Client: The target is the ferritin-like metal-binding protein YciE: MGNSHKHADDIVYNLVSIQYHALKGGQVYEQYKKDAAEHDDVRQFIDQIQREDIDRAARALELVRSLTGSAAGG
The starting design is a 93-residue minibinder: MDLLERAAIRAADELSEEELERLFEDALSIARKHPRVFEVLARDEPSPEFKRAMRRRNPRRYRRARREGFTDRAADGIVYFMYLMALAERLRR

Predicted complex (target, then binder):
């Protein structure tokens, strides 16, 4: 039965996809913050989302490394 | 190439060769356990233009992946994942 191996591949792929989407979204936020230069509440919200996405990408990568036994202690 | 891909190239260029090599070794280690993940990743995410850039910039890494028995598609995925890690590390400082 190959289901456990395929399932592990799916989990790793999903985590890499989560990392990808967080990084991709993060690439536009500097421009969004510039557009919101005169709207402090909007800029602060976007800055918070940018920080969360950076952390989410890092957390996804940590989980990939943990599941694969890669880089001990990174 | 889109904004992500350009940012990833910049991030990799800002790392020392030693740091970038460590990320590549991490990607290889994961790929040895999950080679199909990297084939699917290469199909789904990087643009053709970015794949050409990766191949042009990383001839030794592609030769290394080929020697280890990875398909061309998996090699694209491995190097692409190296770039994603470079960007993630750069953004965390």
């Amino acid at each position: 039965m190959g289901n456990s191996h395929k399932h592990a591949d799916d989990i790793v792929y999903n985590l890499v996809s989560i990392q990808y989407h967080a990084l991709k979204g993060g690439q536009v936020y500097e421009q969004y913050k510039k557009d919101a230069a005169e709207h402090d509440d909007v800029r602060q919200f976007i800055d918070q989302i940018q920080r969360e996405d950076i952390d989410r990408a890092a957390r996804a990568l940590e989980l990939v490394r943990s599941l694969t036994g890669s880089a001990a202690g990174g | 190439m889109d904004l992500l891909e350009r940012a990833a190239i910049r991030a990799a260029d800002e790392l020392s060769e030693e740091e970038l090599e460590r990320l590549f070794e991490d990607a290889l280690s994961i790929a040895r356990k999950h080679p199909r993940v990297f084939e699917v990743l290469a199909r789904d995410e990087p643009s053709p233009e970015f794949k050409r850039a990766m191949r042009r910039r990383n001839p030794r890494r592609y030769r290394r992946a080929r020697r280890e028995g990875f398909t061309d598609r998996a090699a694209d995925g491995i190097v692409y994942f190296m770039y994603l890690m470079a960007l993630a590390e750069r953004l965390r400082r």
Where do they meet?

Consultant: On a helical face of the target, spanning A8 to V28 and I54 to T68. It offers aromatic Y13 and Y20 and nonpolar V12, V16, L23 and L61, alongside charged residues such as D9 and R65. The binder covers it mainly with helices 2, 3 and 6, plus the start of helix 1. All structures and binding effects here are computed, not measured.

Client: How does the binder fare with F81M and R92Y together, that is, F81->M/R92->Y?

Consultant: It underperforms in silico. Both positions lie in helix 6, where F81 rests against target V16 and L61, and R92 against target I54 and A58. The mutant cannot be placed reliably, so its contacts are unknown. Losing a ring between nonpolar residues may hurt, but either mutation could be responsible. The starting design remains the incumbent, our best so far.

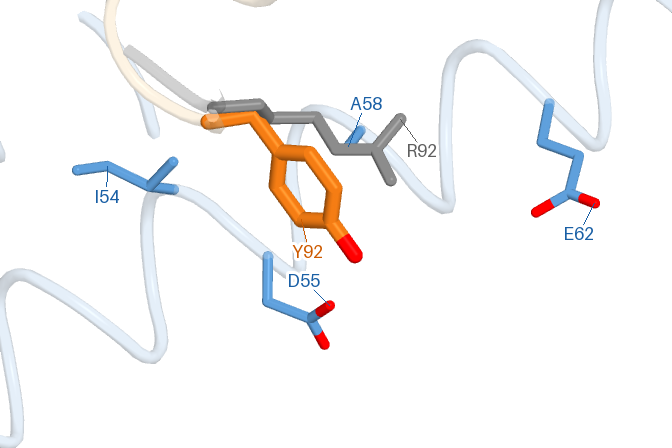
R92->Y is shown near target I54, D55, A58 and E62, with the old side chain gray, the new one orange and target residues blue. Here and below, any dashes link polar atoms that lie close in one sampled model; the text counts only contacts that most of the models share.

Client: What about K33->T/F81->V?

Consultant: Predicted binding is weaker. K33, in helix 2, lies against target T68 and hydrogen-bonds to its backbone. Threonine may be too short for that bond, and valine too small to fill the space of binder F81, though there is no dependable structure to check either idea.

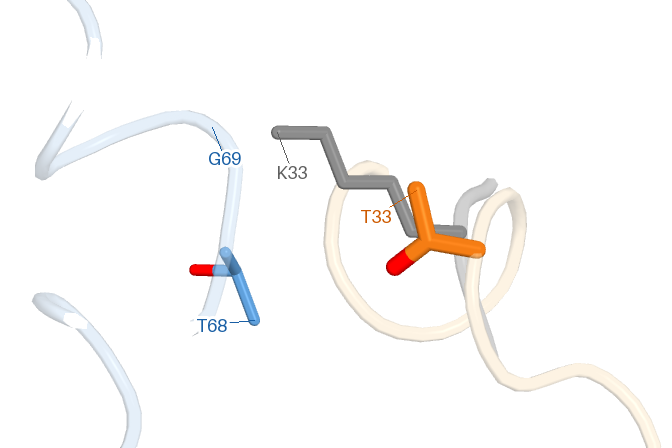
K33->T is shown beside target T68 and G69.

Client: And H34->N/L84->Q?

Consultant: The predicted effect is negative. The binder's loop residue H34 touches target A8 and V12 and hydrogen-bonds to D9, while L84 in helix 6 meets target L23. The new arrangement is uncertain. A polar amide plausibly suits that leucine less well, but the mutations are not separated.

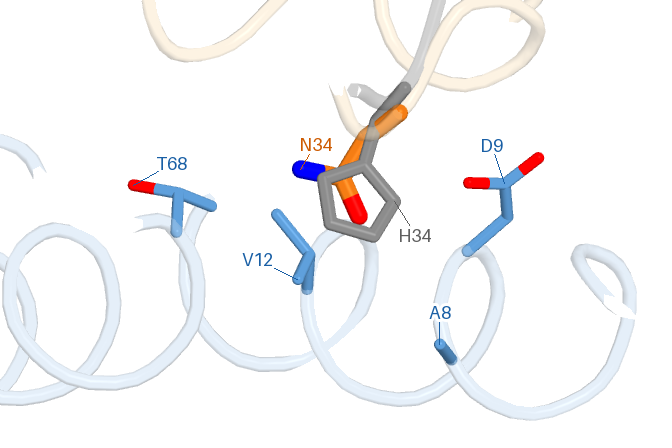
H34->N appears with target A8, D9, V12 and T68.

Client: What does L87->T do alone?

Consultant: Predicted binding is about the same, so the incumbent stays. Leucine and threonine both contact target L23 from helix 6, suggesting that a smaller, uncharged side chain suffices here.

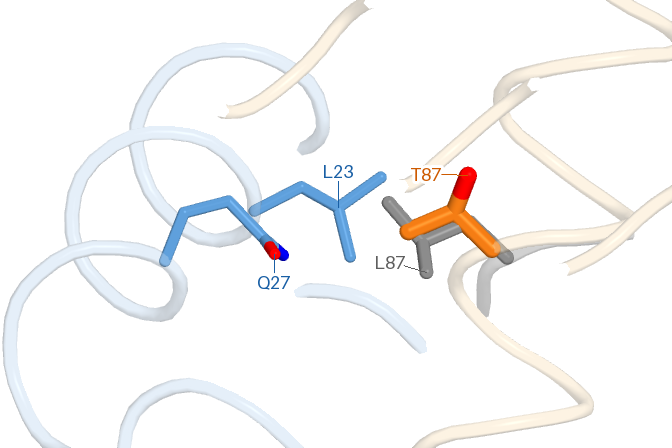
L87->T is drawn next to target L23 and Q27.

Client: How about D26->R?

Consultant: The modelled interface deteriorates. D26, in helix 2, forms a salt bridge with target R65. The mutant has no trustworthy placement, but reversing the charge presumably turns that attraction into repulsion.

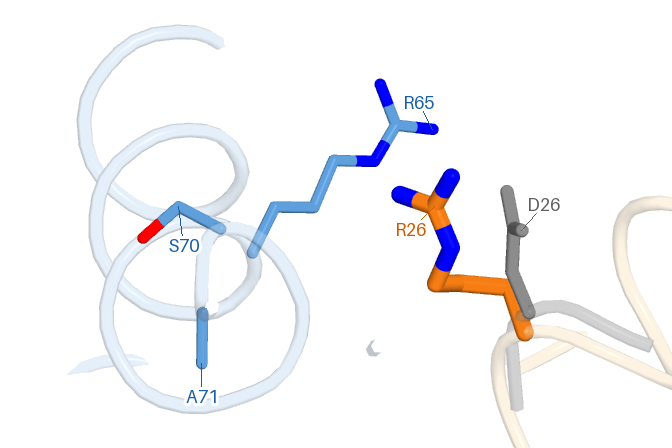
D26->R is shown with target R65, S70 and A71.

Client: What happens with R92->A?

Consultant: It performs on a par with the incumbent in silico and is not kept. Arginine lies along target I54 and A58, whereas alanine only grazes I54. Elsewhere, binder L3 gains contact with target Q27, and binder R36 loses its salt bridge to target D9. The long side chain at 92 appears dispensable.

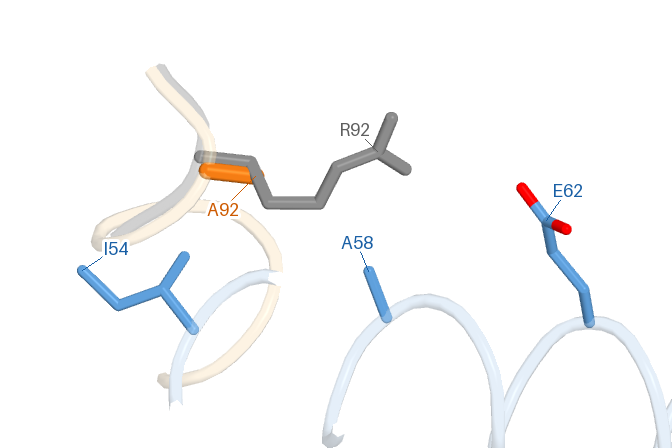
R92->A appears beside target I54, A58 and E62.

Client: And L4->Y/L91->F?

Consultant: This mutant underperforms in silico. In the incumbent, L4 of helix 1 nestles among target Y20, L23, K24 and Q27, and L91 of helix 6 meets target I54. An aromatic ring may be too bulky at either spot, although the mutant's geometry is too uncertain to tell.

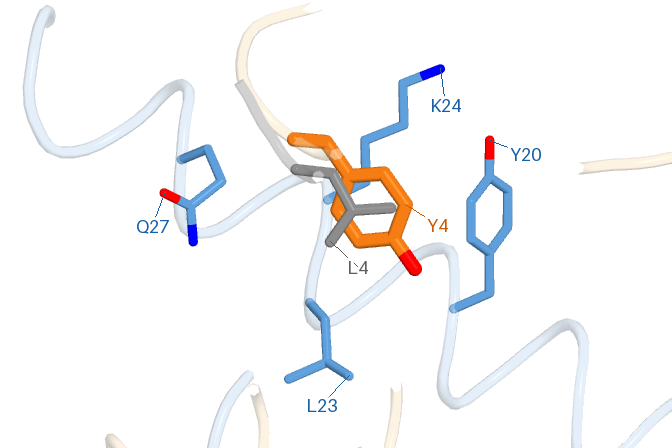
L4->Y is shown among target Y20, L23, K24 and Q27.

Client: What about L4->Q/L91->I at the same positions?

Consultant: Predicted binding is again weaker, with no reliable picture of the new contacts. Glutamine adds polarity, and isoleucine branches closer to the backbone. Together, these mutants suggest that leucine's shape and nonpolar character suit at least one of the positions.

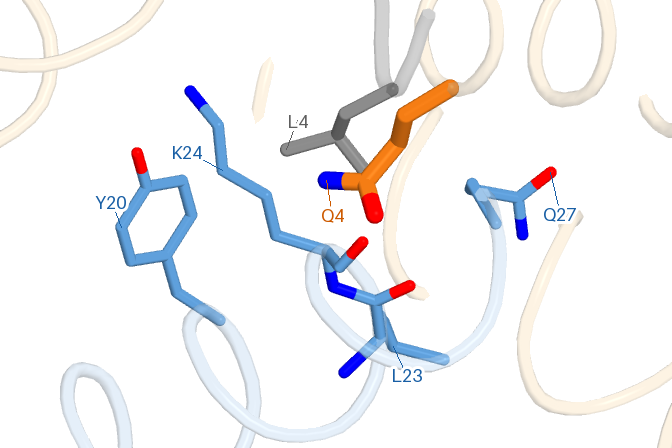
L4->Q is drawn with target Y20, L23, K24 and Q27.

Client: How does L84->S/R92->F compare?

Consultant: Its predicted effect is negative. Small, polar serine probably gives up leucine's contact with target L23, and phenylalanine may fit poorly by target I54 and A58. Both are conjecture, because the mutant's position on the target is unresolved.

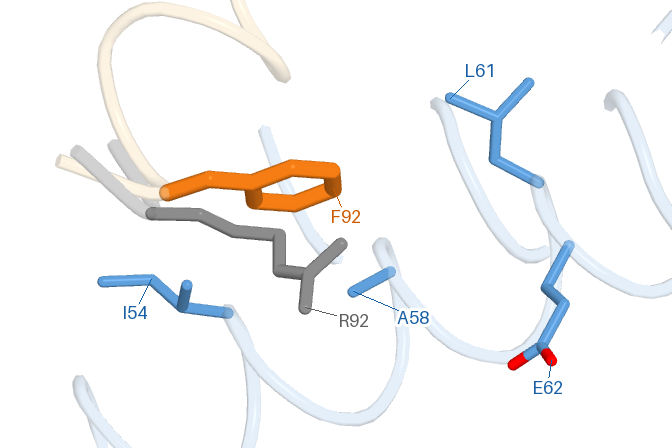
R92->F appears near target I54, A58, L61 and E62.

Client: What does Y80->F do?

Consultant: The modelled interface improves, and this mutant becomes the incumbent. Y80, in helix 6, hardly reaches target Y20, whereas phenylalanine settles against it. Removing the hydroxyl probably lets the rings fit together more closely. Binder R92 also gains a salt bridge with target D55, which may contribute.

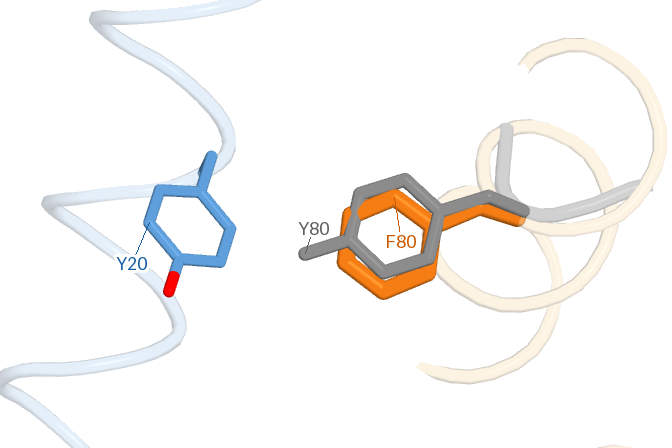
Y80->F is shown beside target Y20.

Client: And L84->M/L87->K on that background?

Consultant: It underperforms the new incumbent in silico. Methionine preserves L84's contacts with target Y20 and L23. Lysine, however, trades L87's close fit against target L23 for glancing contact with L23 and Q27, and the bridge from binder R92 to target D55 disappears. That points toward lysine, without clearing methionine.

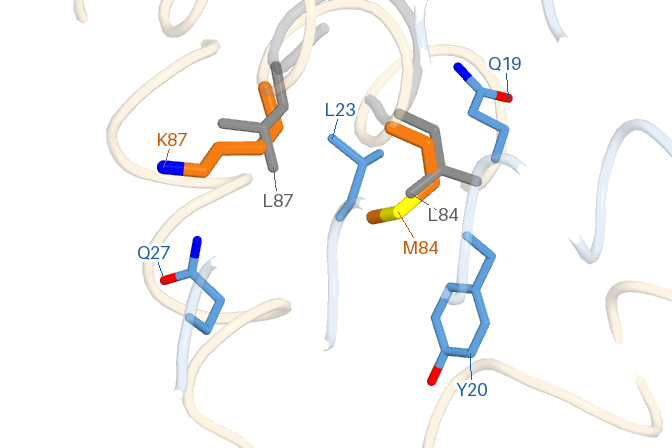
L84->M/L87->K is drawn with target Q19, Y20, L23 and Q27.

Client: What about K33->Q/E45->F?

Consultant: Predicted binding is far stronger, and both mutations carry forward. Glutamine keeps lysine's contact and backbone hydrogen bond with target T68. In a binder loop, E45 touches and hydrogen-bonds to target Y20; phenylalanine gives up that bond but spreads across target Y13, S17 and Y20. Binder L41 also gains contact with target Y13, and binder L84 with target Q19. Covering the aromatic patch is the likeliest explanation, although neither mutation is tested alone.

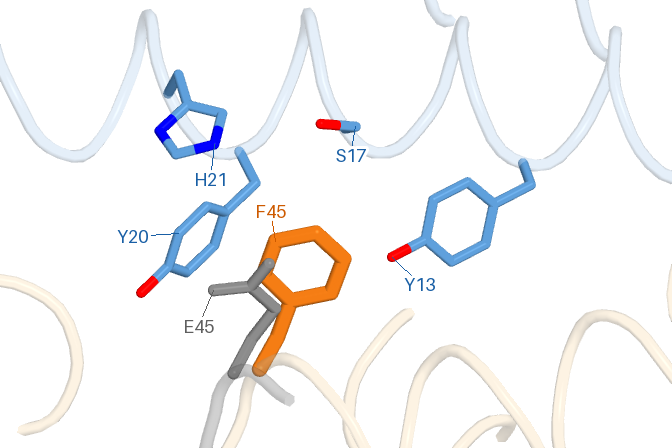
E45->F appears with target Y13, S17, Y20 and H21.

Client: How does V40->R/A88->L fare?

Consultant: It outperforms the incumbent in silico and replaces it. In helix 3, arginine retains valine's contact with target Y13 and adds a salt bridge to target D10. In helix 6, A88 touches target L23, while leucine instead reaches target A57, A58 and L61. Charge pairing and fuller nonpolar packing could both help, in unknown proportions.

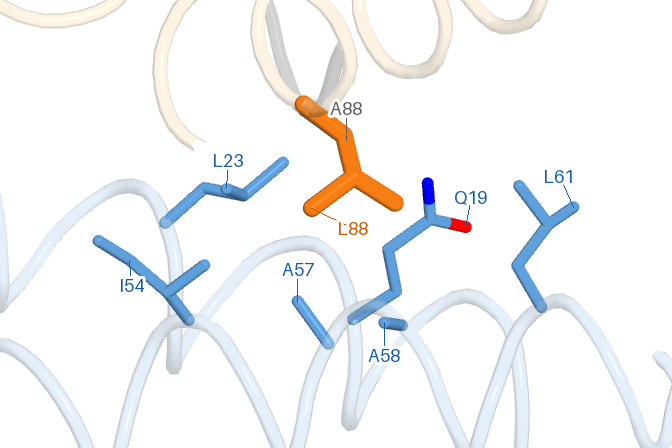
A88->L is shown among target Q19, L23, I54, A57, A58 and L61.

Client: And L3->M?

Consultant: The predicted effect is neutral, so leucine stays. Methionine extends this helix 1 contact from target Q27 to V28 as well, while binder R36 loses its bridge to target D9. Touching more of the target locally need not improve the whole.

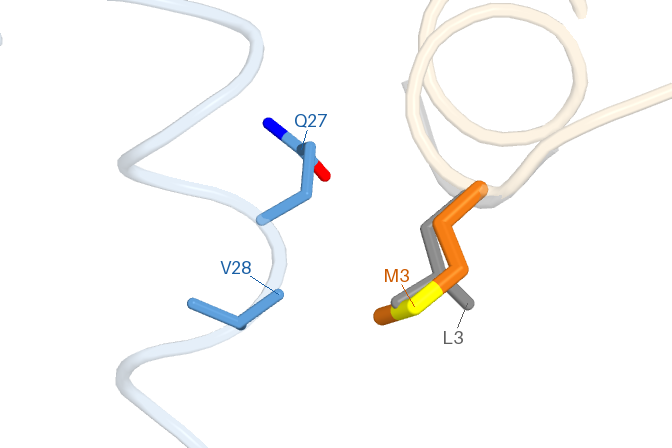
L3->M is drawn beside target Q27 and V28.

Client: What happens with D2->S?

Consultant: Predicted binding is essentially unchanged, and the incumbent stands. D2, in the binder's N-terminal loop, pairs with target K24, whereas serine makes no lasting contact. Binder L3 and R36 also lose their links to target Q27 and D9, respectively. These interactions seem to add little, perhaps because they are exposed to water.

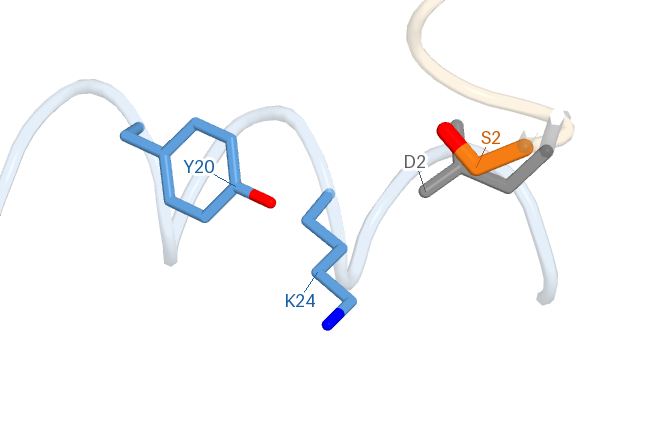
D2->S appears near target Y20 and K24.

Client: What about H34->N/V37->K?

Consultant: The modelled interface deteriorates. Asparagine touches target D9 and V12 but lacks histidine's hydrogen bond to D9 and contact with A8. In helix 3, V37 sits against target D9, V12 and Y13; lysine leaves V12 and forms a salt bridge with target D10. The links from binder L3 to target Q27 and binder R36 to target D9 vanish too. The new charge pair apparently cannot offset the losses, though neither mutation can be singled out.

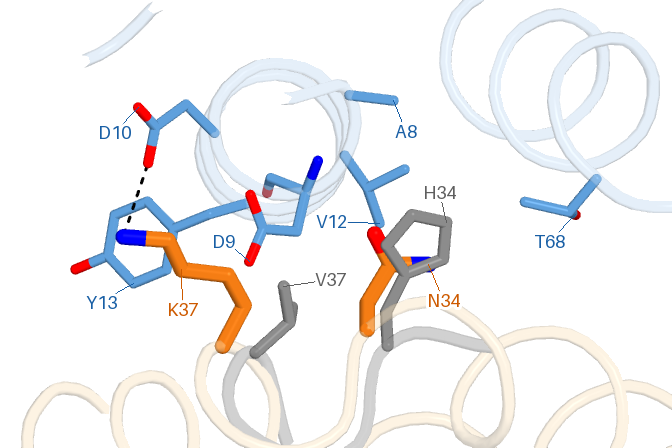
H34->N/V37->K is shown with target A8, D9, D10, V12, Y13 and T68.

Client: Which design is best overall?

Consultant: The one carrying K33->Q/V40->R/E45->F/Y80->F/A88->L. Its interface is confidently modelled, and its predicted binding is far stronger than the starting design's.
Its sequence is: MDLLERAAIRAADELSEEELERLFEDALSIARQHPRVFERLARDFPSPEFKRAMRRRNPRRYRRARREGFTDRAADGIVFFMYLMALLERLRR

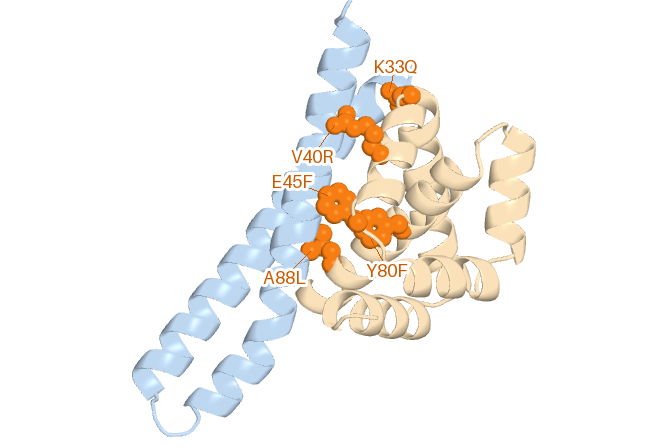
The whole final complex is shown with the target pale blue, the binder pale orange and side chains that differ from the start as orange spheres.

Client: So what does this target want from a binder?

Consultant: The predictions favor nonpolar cover for the target's tyrosines and the surface beside them. That means phenylalanine at binder 45 and 80, against target Y20 and, for 45, Y13. Binder L4, L41, F81, L84 and L88 extend the cover over target V16, L23 and L61, and binder V37 meets target V12, though much of this evidence comes from paired mutations.

Around that core, they favor matched polar partners: an acid at binder 26 for target R65, arginine at 40 for target D10, histidine at 34 for target D9, and a long hydrogen-bond donor at 33 for the backbone of target T68. Binder positions 2, 3, 87 and 92 tolerate at least some change.

They disfavor a positive charge at binder 26, and combinations that shrink F81, make L84 polar, replace both L4 and L91, or put lysine at 37 or 87.